The target is a Lachnospiraceae [ribosomal protein bS18]-alanine N-acetyltransferase. Its site is mostly a surface of strands, where leucine and phenylalanine side chains lie among glutamates, bordered by tyrosines and basic residues. The binder is a helical miniprotein of 78 residues.

Target sequence: MFFRYMEVRDVEEIWEMDQALFGSMAYSRQDFLRAVEGKYDRAIVLAEEEEILGYAILRVLGVEGELESIAVKKKHQGKGFGKQLLREILSIGDREAIQKIFLEVRESNSPARVIYEREGFRAFSKRKAYYRDPEEDAILMERTIQ

Starting binder sequence: QFPRKLAFINPEQMKKLRELAKKRIRERFPELVGEVDGIFEKAGNNVYKAFFMLKSLARKALPRGEATDFITSIFLEV

A model of the two together, with the target as the first chain:
């Protein structure tokens, strides 16, 4: 298993994974193309041979960033790959001197929230009815490098 | 694209940004405008936090790319 930057050839597989995981909240194919081709995004994949196991996208906004999306293919969940992806994308942010990173997460997603908190994220706000299918509030979190 | 000049927004520009954001959101998504003042109160002087929270708000009515473009256009005018 290894990390690498996302490439245009990955987009169809990742888009299919994203639709399966997030339905109506999934990124569009064009959003993934922007993440690969744009100068402000850092998009990575966790790969094994010919298979993409998961991905993460960090958008850089000056000295701050946003974790746009992080996902693991359903059959590979529960194996610590999400945590590995998070650590890798955060290390990229650290190498680029990013000082603060924001994200949104479903209020009910306790496994993800625990992982984020252990990596230094703190909740600072809530966005009511942010998610659909089902409707659910988002927790807005921030991580500051001290 | 998020403009580099936003890293140097002063308090007067931040007030202008708040007024412009309220105007543009009221015009297009009036049901969301009530949250804008609270976003700027929470963000304080942090322009990036204001941007993130406004984009997050716009995502209730727009796909992610369009939400980013909409909020970016507001910030570019200041």
């Amino acid at each position: 298993m290894f990390f690498r930057y996302m490439e245009v050839r990955d987009v169809e597989e990742i888009w299919e994974m994203d639709q399966a995981l997030f339905g109506s909240m999934a990124y569009s194919r064009q959003d993934f193309l922007r993440a690969v081709e744009g100068k402000y995004d850092r998009a990575i994949v966790l790969a094994e041979e010919e298979e993409i196991l998961g991905y993460a996208i960090l958008r850089v906004l000056g000295v701050e960033g946003e974790l746009e999306s992080i996902a693991v293919k359903k059959k590979h969940q529960g194996k610590g790959f999400g945590k590995q992806l998070l650590r890798e994308i955060l290390s990229i942010g650290d190498r680029e001197a990013i000082q603060k990173i924001f994200l949104e997460v479903r209020e009910s997603n306790s496994p993800a929230r625990v992982i984020y908190e252990r990596e230094g994220f703190r909740a600072f706000s809530k966005r009511k009815a942010y998610y659909r299918d089902p409707e659910e509030d988002a927790i807005l979190m921030e991580r500051t490098i001290q | 694209q998020f403009p580099r000049k936003l890293a140097f927004i002063n308090p007067e520009q931040m007030k202008k940004l708040r007024e412009l954001a309220k105007k543009r959101i009221r015009e297009r998504f009036p049901e969301l405008v009530g949250e804008v003042d609270g976003i700027f109160e929470k963000a304080g002087n942090n322009v990036y936090k204001a941007f993130f929270m406004l984009k997050s708000l716009a995502r209730k009515a727009l796909p992610r790319g369009e939400a980013t473009d909409f909020i970016t256009s507001i910030f570019l005018e200041v």

All structures and binding effects here are computed, not measured. Each trial modifies the current lead, initially the starting binder, and is compared with it.

Trial 1 is p.Phe2Ile + p.Phe52Tyr. Binder Phe2, in helix 1, rests on target Leu61, while Phe52, in helix 4, sits among target Glu66, Phe102, Leu103, Glu104, Phe124 and Leu140. The pair is flagged as probably looser than the current lead in the prediction. No reliable complex emerges; a hydroxyl may suit the largely nonpolar pocket poorly, but either change could be responsible.

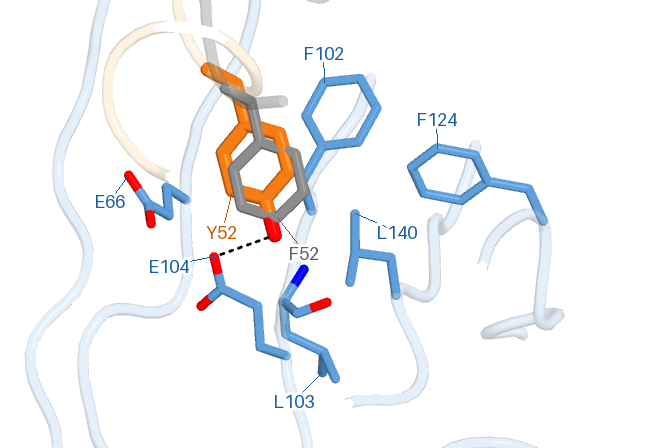
Binder p.Phe52Tyr near target Phe102, Phe124 and Leu140, with the old side chain gray, the new one orange and target residues blue. The close-ups each come from a single predicted structure, whose polar contacts are dashed; the discussion ignores those that don't recur across predictions.

Trial 2 makes p.Lys42Arg + p.Leu57Ser. Binder Lys42, in helix 3, hydrogen-bonds to the backbone of target Phe124, and Leu57, in helix 4, lies against target Arg127. Predicted affinity decreases. The binder's placement is uncertain, so lost packing from the small serine is only one possible cause.

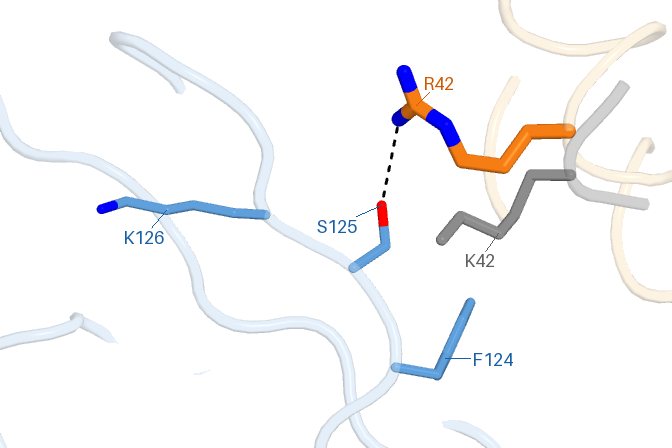
Binder p.Lys42Arg beside target Phe124, Ser125 and Lys126.

Trial 3, p.Phe8Glu, replaces a helix 1 residue with no stable target contact. With it applied, modelled binding is enhanced, and the variant becomes the current lead. Glu8 also stays clear of the target. Elsewhere, target Arg34 gains a hydrogen bond with the binder's Gly65 backbone and a salt bridge with its Asp69, while binder Gln1 leaves target Tyr40. Any benefit seems indirect.

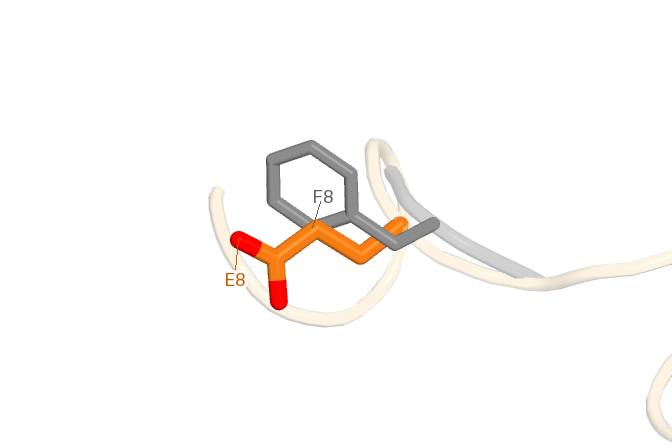
Binder p.Phe8Glu, with no target residue near enough to draw.

Trial 4, p.Phe52His, alters the binder ring seated against target Phe102, Phe124 and Leu140. Once it is made, the predicted interaction is severely undermined. No dependable arrangement results, but the smaller, more polar histidine is plausibly a poor partner for these hydrophobic side chains.

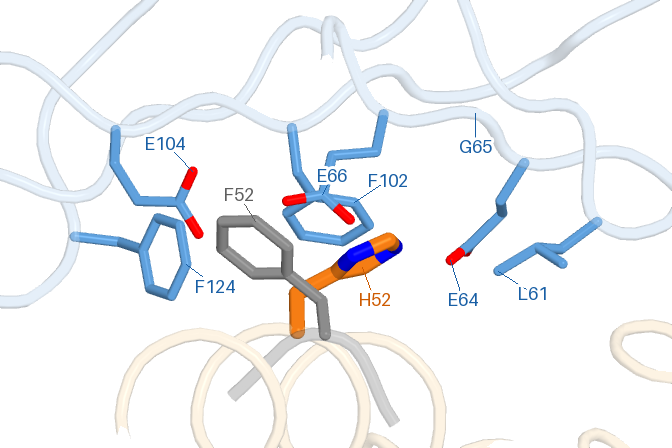
Binder p.Phe52His among target Leu61, Glu66, Phe102 and Phe124.

Trial 5 combines p.Ile39Gln + p.Lys60Ser. Binder Ile39, in helix 3, grazes target Arg127; Lys60, in helix 4, contacts target Arg127 and Tyr130 and hydrogen-bonds to the Lys128 backbone. What the pair produces is essentially unaltered predicted binding, and the lead stays. Binder Gln39 and Ser56 now hydrogen-bond to target Arg127, but Ser60 loses contact, and the salt bridges from binder Glu35 to target Arg127 and binder Lys55 to target Glu68 disappear. Gains and losses may cancel.

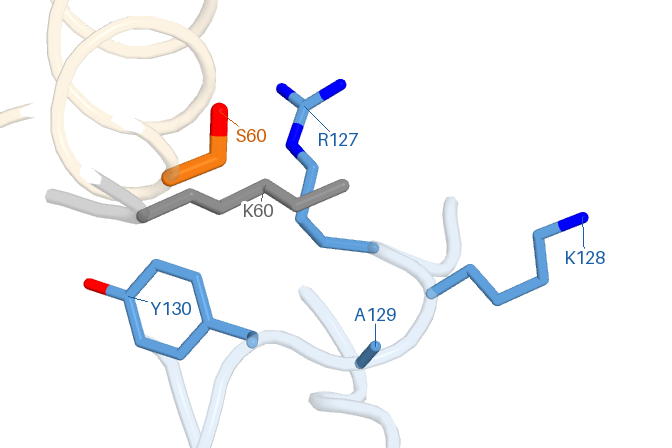
Binder p.Lys60Ser beside target Arg127, Lys128 and Tyr130.

Trial 6 is p.Lys42Trp + p.Arg59Tyr. In this lead, binder Lys42 only brushes target Phe124 and Ser125, while binder Arg59, in helix 4, packs against and hydrogen-bonds to target Tyr130. All told, the variant is predicted to bind much more weakly. It cannot be placed reliably; either aromatic ring might crowd the interface.

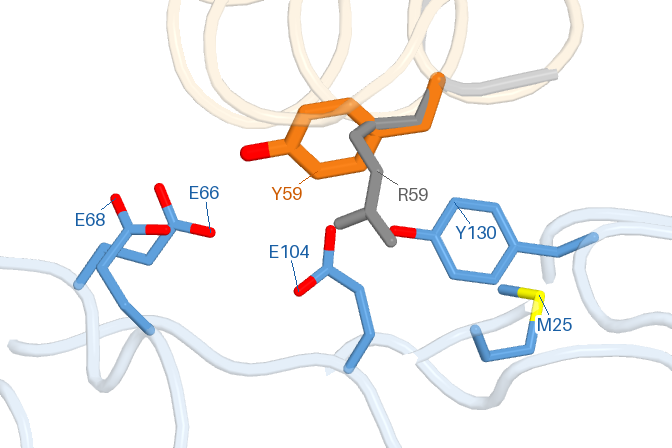
Binder p.Arg59Tyr, overlaid on the earlier design's pose, near target Met25, Glu104 and Tyr130.

Trial 7 makes p.Met53Leu + p.Leu57Asp in helix 4, where the old residues touch target Phe124 and Arg127, respectively. The prediction flags it as probably looser. Its contacts are unresolved: branched leucine may fit less well than flexible methionine, or aspartate may be too short to engage the arginine.

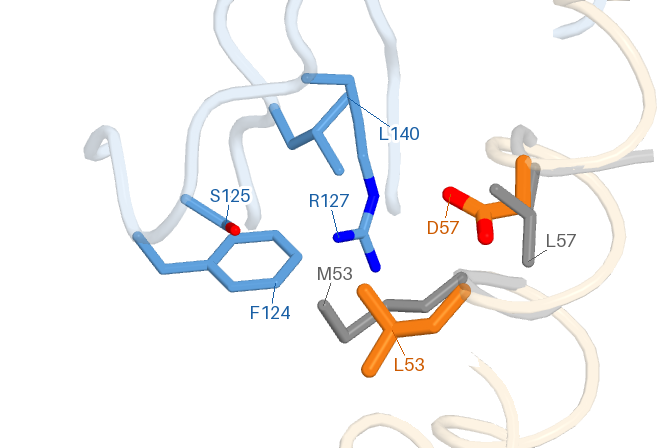
Binder p.Met53Leu + p.Leu57Asp near target Phe124, Arg127 and Leu140.

Trial 8, p.Tyr48Phe, concerns a helix 4 ring lying on target Leu61, Gly62 and Glu64. Computed affinity roughly matches that of the current lead, which is retained. Phenylalanine still meets target Leu61 and Glu64, suggesting that the hydroxyl contributes little.

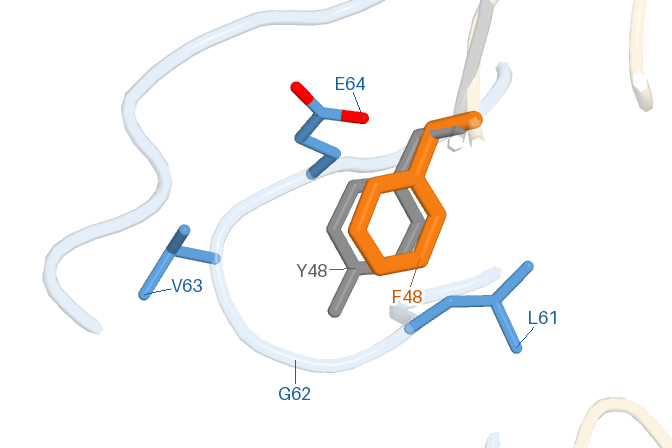
Binder p.Tyr48Phe against target Leu61, Gly62, Val63 and Glu64.

Trial 9 pairs p.Leu57Glu + p.Asp69Glu. Binder Leu57 leans on target Arg127, and Asp69, in helix 5, forms a salt bridge with target Arg34. With both applied, binding is expected to be maintained, and neither is carried forward. Glu57 makes a salt bridge with target Arg127, but Glu69 loses its partner and binder Phe2 leaves target Leu61. One ion pair appears to be traded for another.

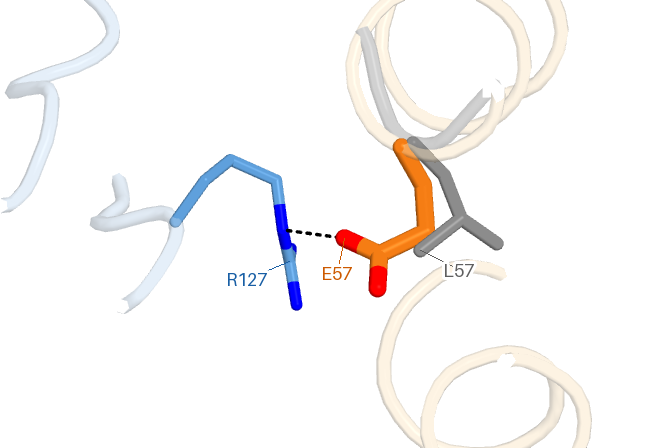
Binder p.Leu57Glu beside target Arg127.

Trial 10, p.Arg59Trp, replaces the binder arginine that lies along target Tyr130 and hydrogen-bonds to it. Once this change is made, the modelled interaction is undermined. No trustworthy pose is available, but a rigid ring may be unable to reproduce arginine's flexible, polar reach, which would also fit trial 6.

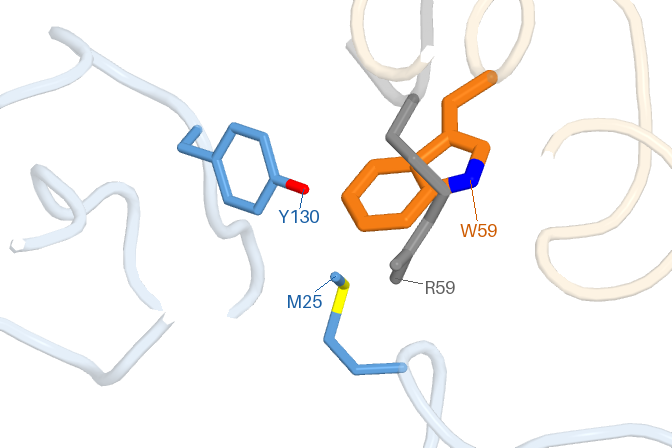
Binder p.Arg59Trp near target Met25 and Tyr130.

Trial 11 is p.Lys42Ile + p.Ser56Leu. Binder Lys42 skims target Phe124 and Ser125, and Ser56, in helix 4, only just reaches target Glu104, Arg127, Tyr130 and Leu140. What this produces is much tighter predicted binding, and it becomes the current lead. Ile42 packs against target Phe124, and Leu56 against target Glu104, Tyr130 and Leu140, although binder Leu57 and Lys60 stop packing against target Arg127. Nonpolar side chains probably fill loosely occupied space, but their separate contributions are unknown.

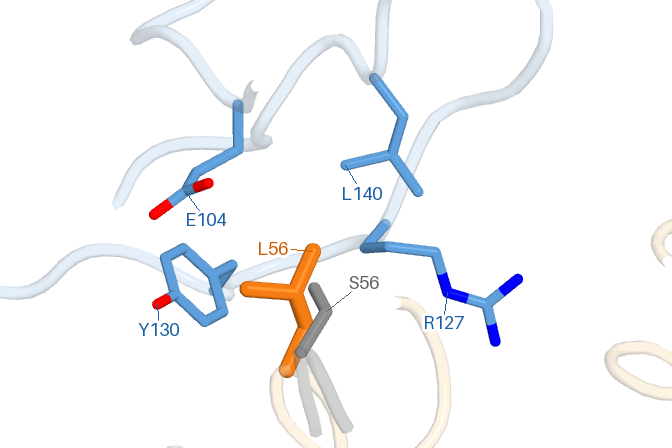
Binder p.Ser56Leu among target Glu104, Arg127, Tyr130 and Leu140.

Trial 12 makes p.Pro3Trp + p.Met53Tyr. Binder Pro3, in helix 1, touches target Tyr40 and Leu61, and Met53 touches target Phe124 and Leu140. All told, the variant is computed to bind far more weakly. No credible complex forms in the model; perhaps these already packed positions lack room for large rings.

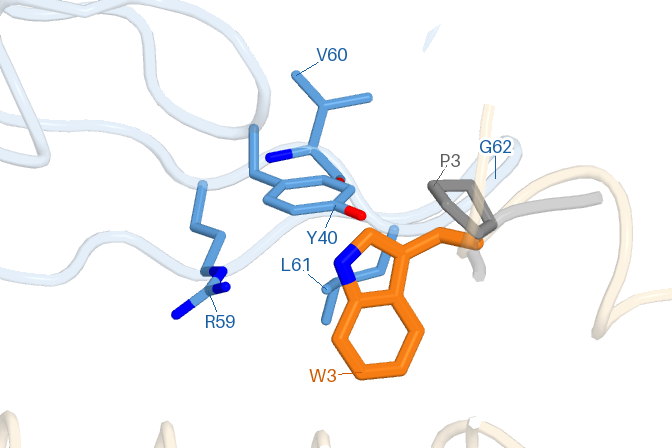
Binder p.Pro3Trp near target Tyr40, Arg59 and Leu61.

Trial 13 combines p.Gln1Gly + p.Glu35Arg. The binder's terminal Gln1 grazes target Tyr40, and Glu35, in helix 3, forms a salt bridge with target Arg127. The pair is flagged as probably looser in the model. Neither new residue holds a target contact, and binder Met53 leaves target Phe124. Charge reversal beside the target arginine is a likely cause, though it is not tested alone.

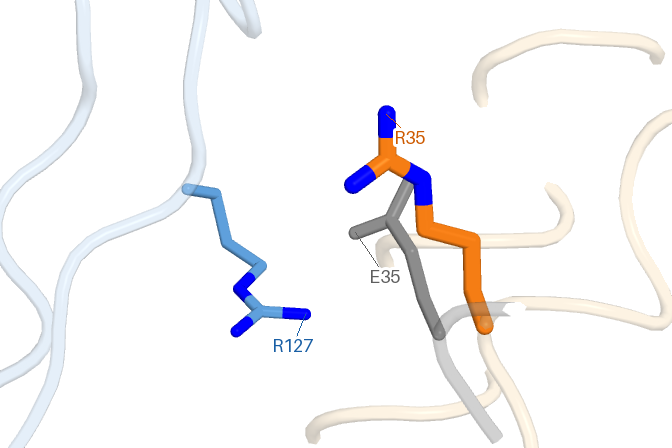
Binder p.Glu35Arg beside target Arg127.

Trial 14, p.Phe52Asn, returns to the binder ring contacting target Glu66, Phe102, Leu103, Phe124 and Leu140. Predicted affinity decreases sharply. The geometry is unresolved, but a small polar amide presumably cannot replace the ring's hydrophobic surface, in keeping with the histidine result.

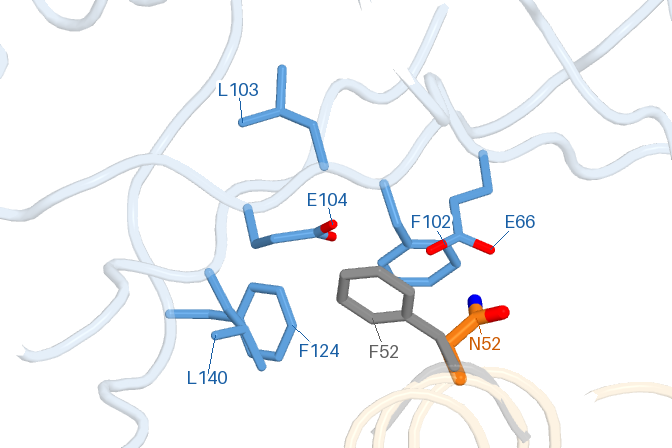
Binder p.Phe52Asn among target Glu66, Phe102, Phe124 and Leu140.

Trial 15, p.Lys55Ile, alters a helix 4 lysine that forms salt bridges with target Glu66 and Glu68 while lying near the like-charged target Arg59. With it applied, binding is expected to be reduced. Ile55 makes no lasting target contact, suggesting that the salt bridges are worth more than relief from the repulsion.

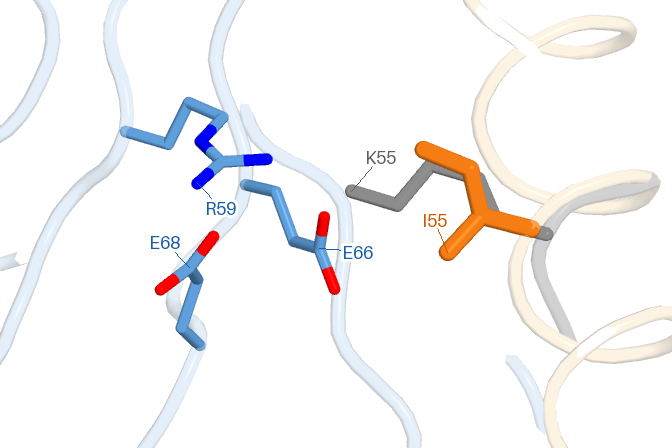
Binder p.Lys55Ile near target Arg59, Glu66 and Glu68.

Trial 16 is p.Val47Pro + p.Lys60Met. Binder Val47, at the start of helix 4, has no stable target contact, and Lys60 hydrogen-bonds to the backbone of target Lys128. Once both are made, the predicted interaction is strengthened, giving a new lead. Met60 packs against target Arg127, and binder Leu57 regains its contact there. Methionine may suit the arginine's aliphatic stem and proline may steady the helix start, but neither effect is isolated.

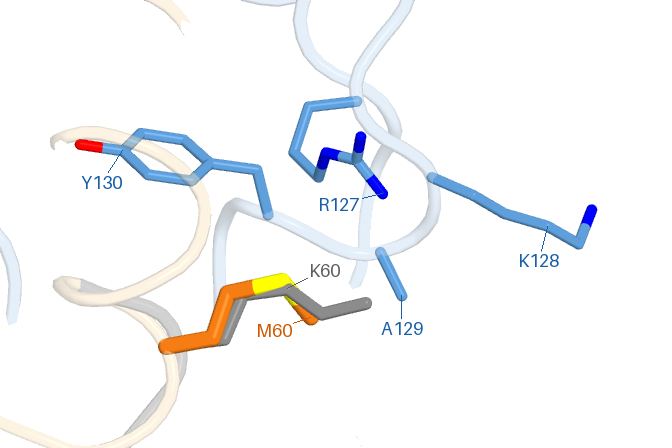
Binder p.Lys60Met beside target Arg127, Lys128 and Tyr130.

This lead is the best design overall. It carries p.Phe8Glu + p.Lys42Ile + p.Val47Pro + p.Ser56Leu + p.Lys60Met and is predicted to bind far more strongly than the start, with a confidently modelled interface.

Final binder sequence: QFPRKLAEINPEQMKKLRELAKKRIRERFPELVGEVDGIFEIAGNNPYKAFFMLKLLARMALPRGEATDFITSIFLEV

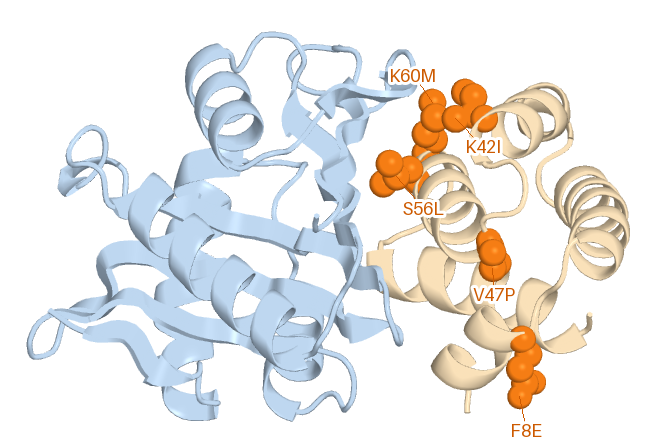
The final complex, with the target pale blue, the binder pale orange and side chains that differ from the start as orange spheres.

The predictions favor a hydrophobic face on binder helix 4: Phe52 against target Phe102, Phe124 and Leu140, flanked by Met53 and Leu56 and supported by Ile42 from helix 3. Nearby, binder Pro3, Leu6, Phe51 and a ring at position 48, either tyrosine or phenylalanine, cover target Leu61.

Around that core, they favor binder Lys55 facing target Glu66 and Glu68, binder Arg59 along target Tyr130, and binder Glu35 paired with target Arg127. Binder Leu57 and Met60 also pack against that arginine, though glutamate appears tolerable at 57. They disfavor polar replacements at binder position 52, tryptophan at 59 and isoleucine in place of the charge at 55. On the less certain evidence of paired changes, they also argue against large rings at 3, 42 or 53, short polar residues at 57, and a positive charge at 35.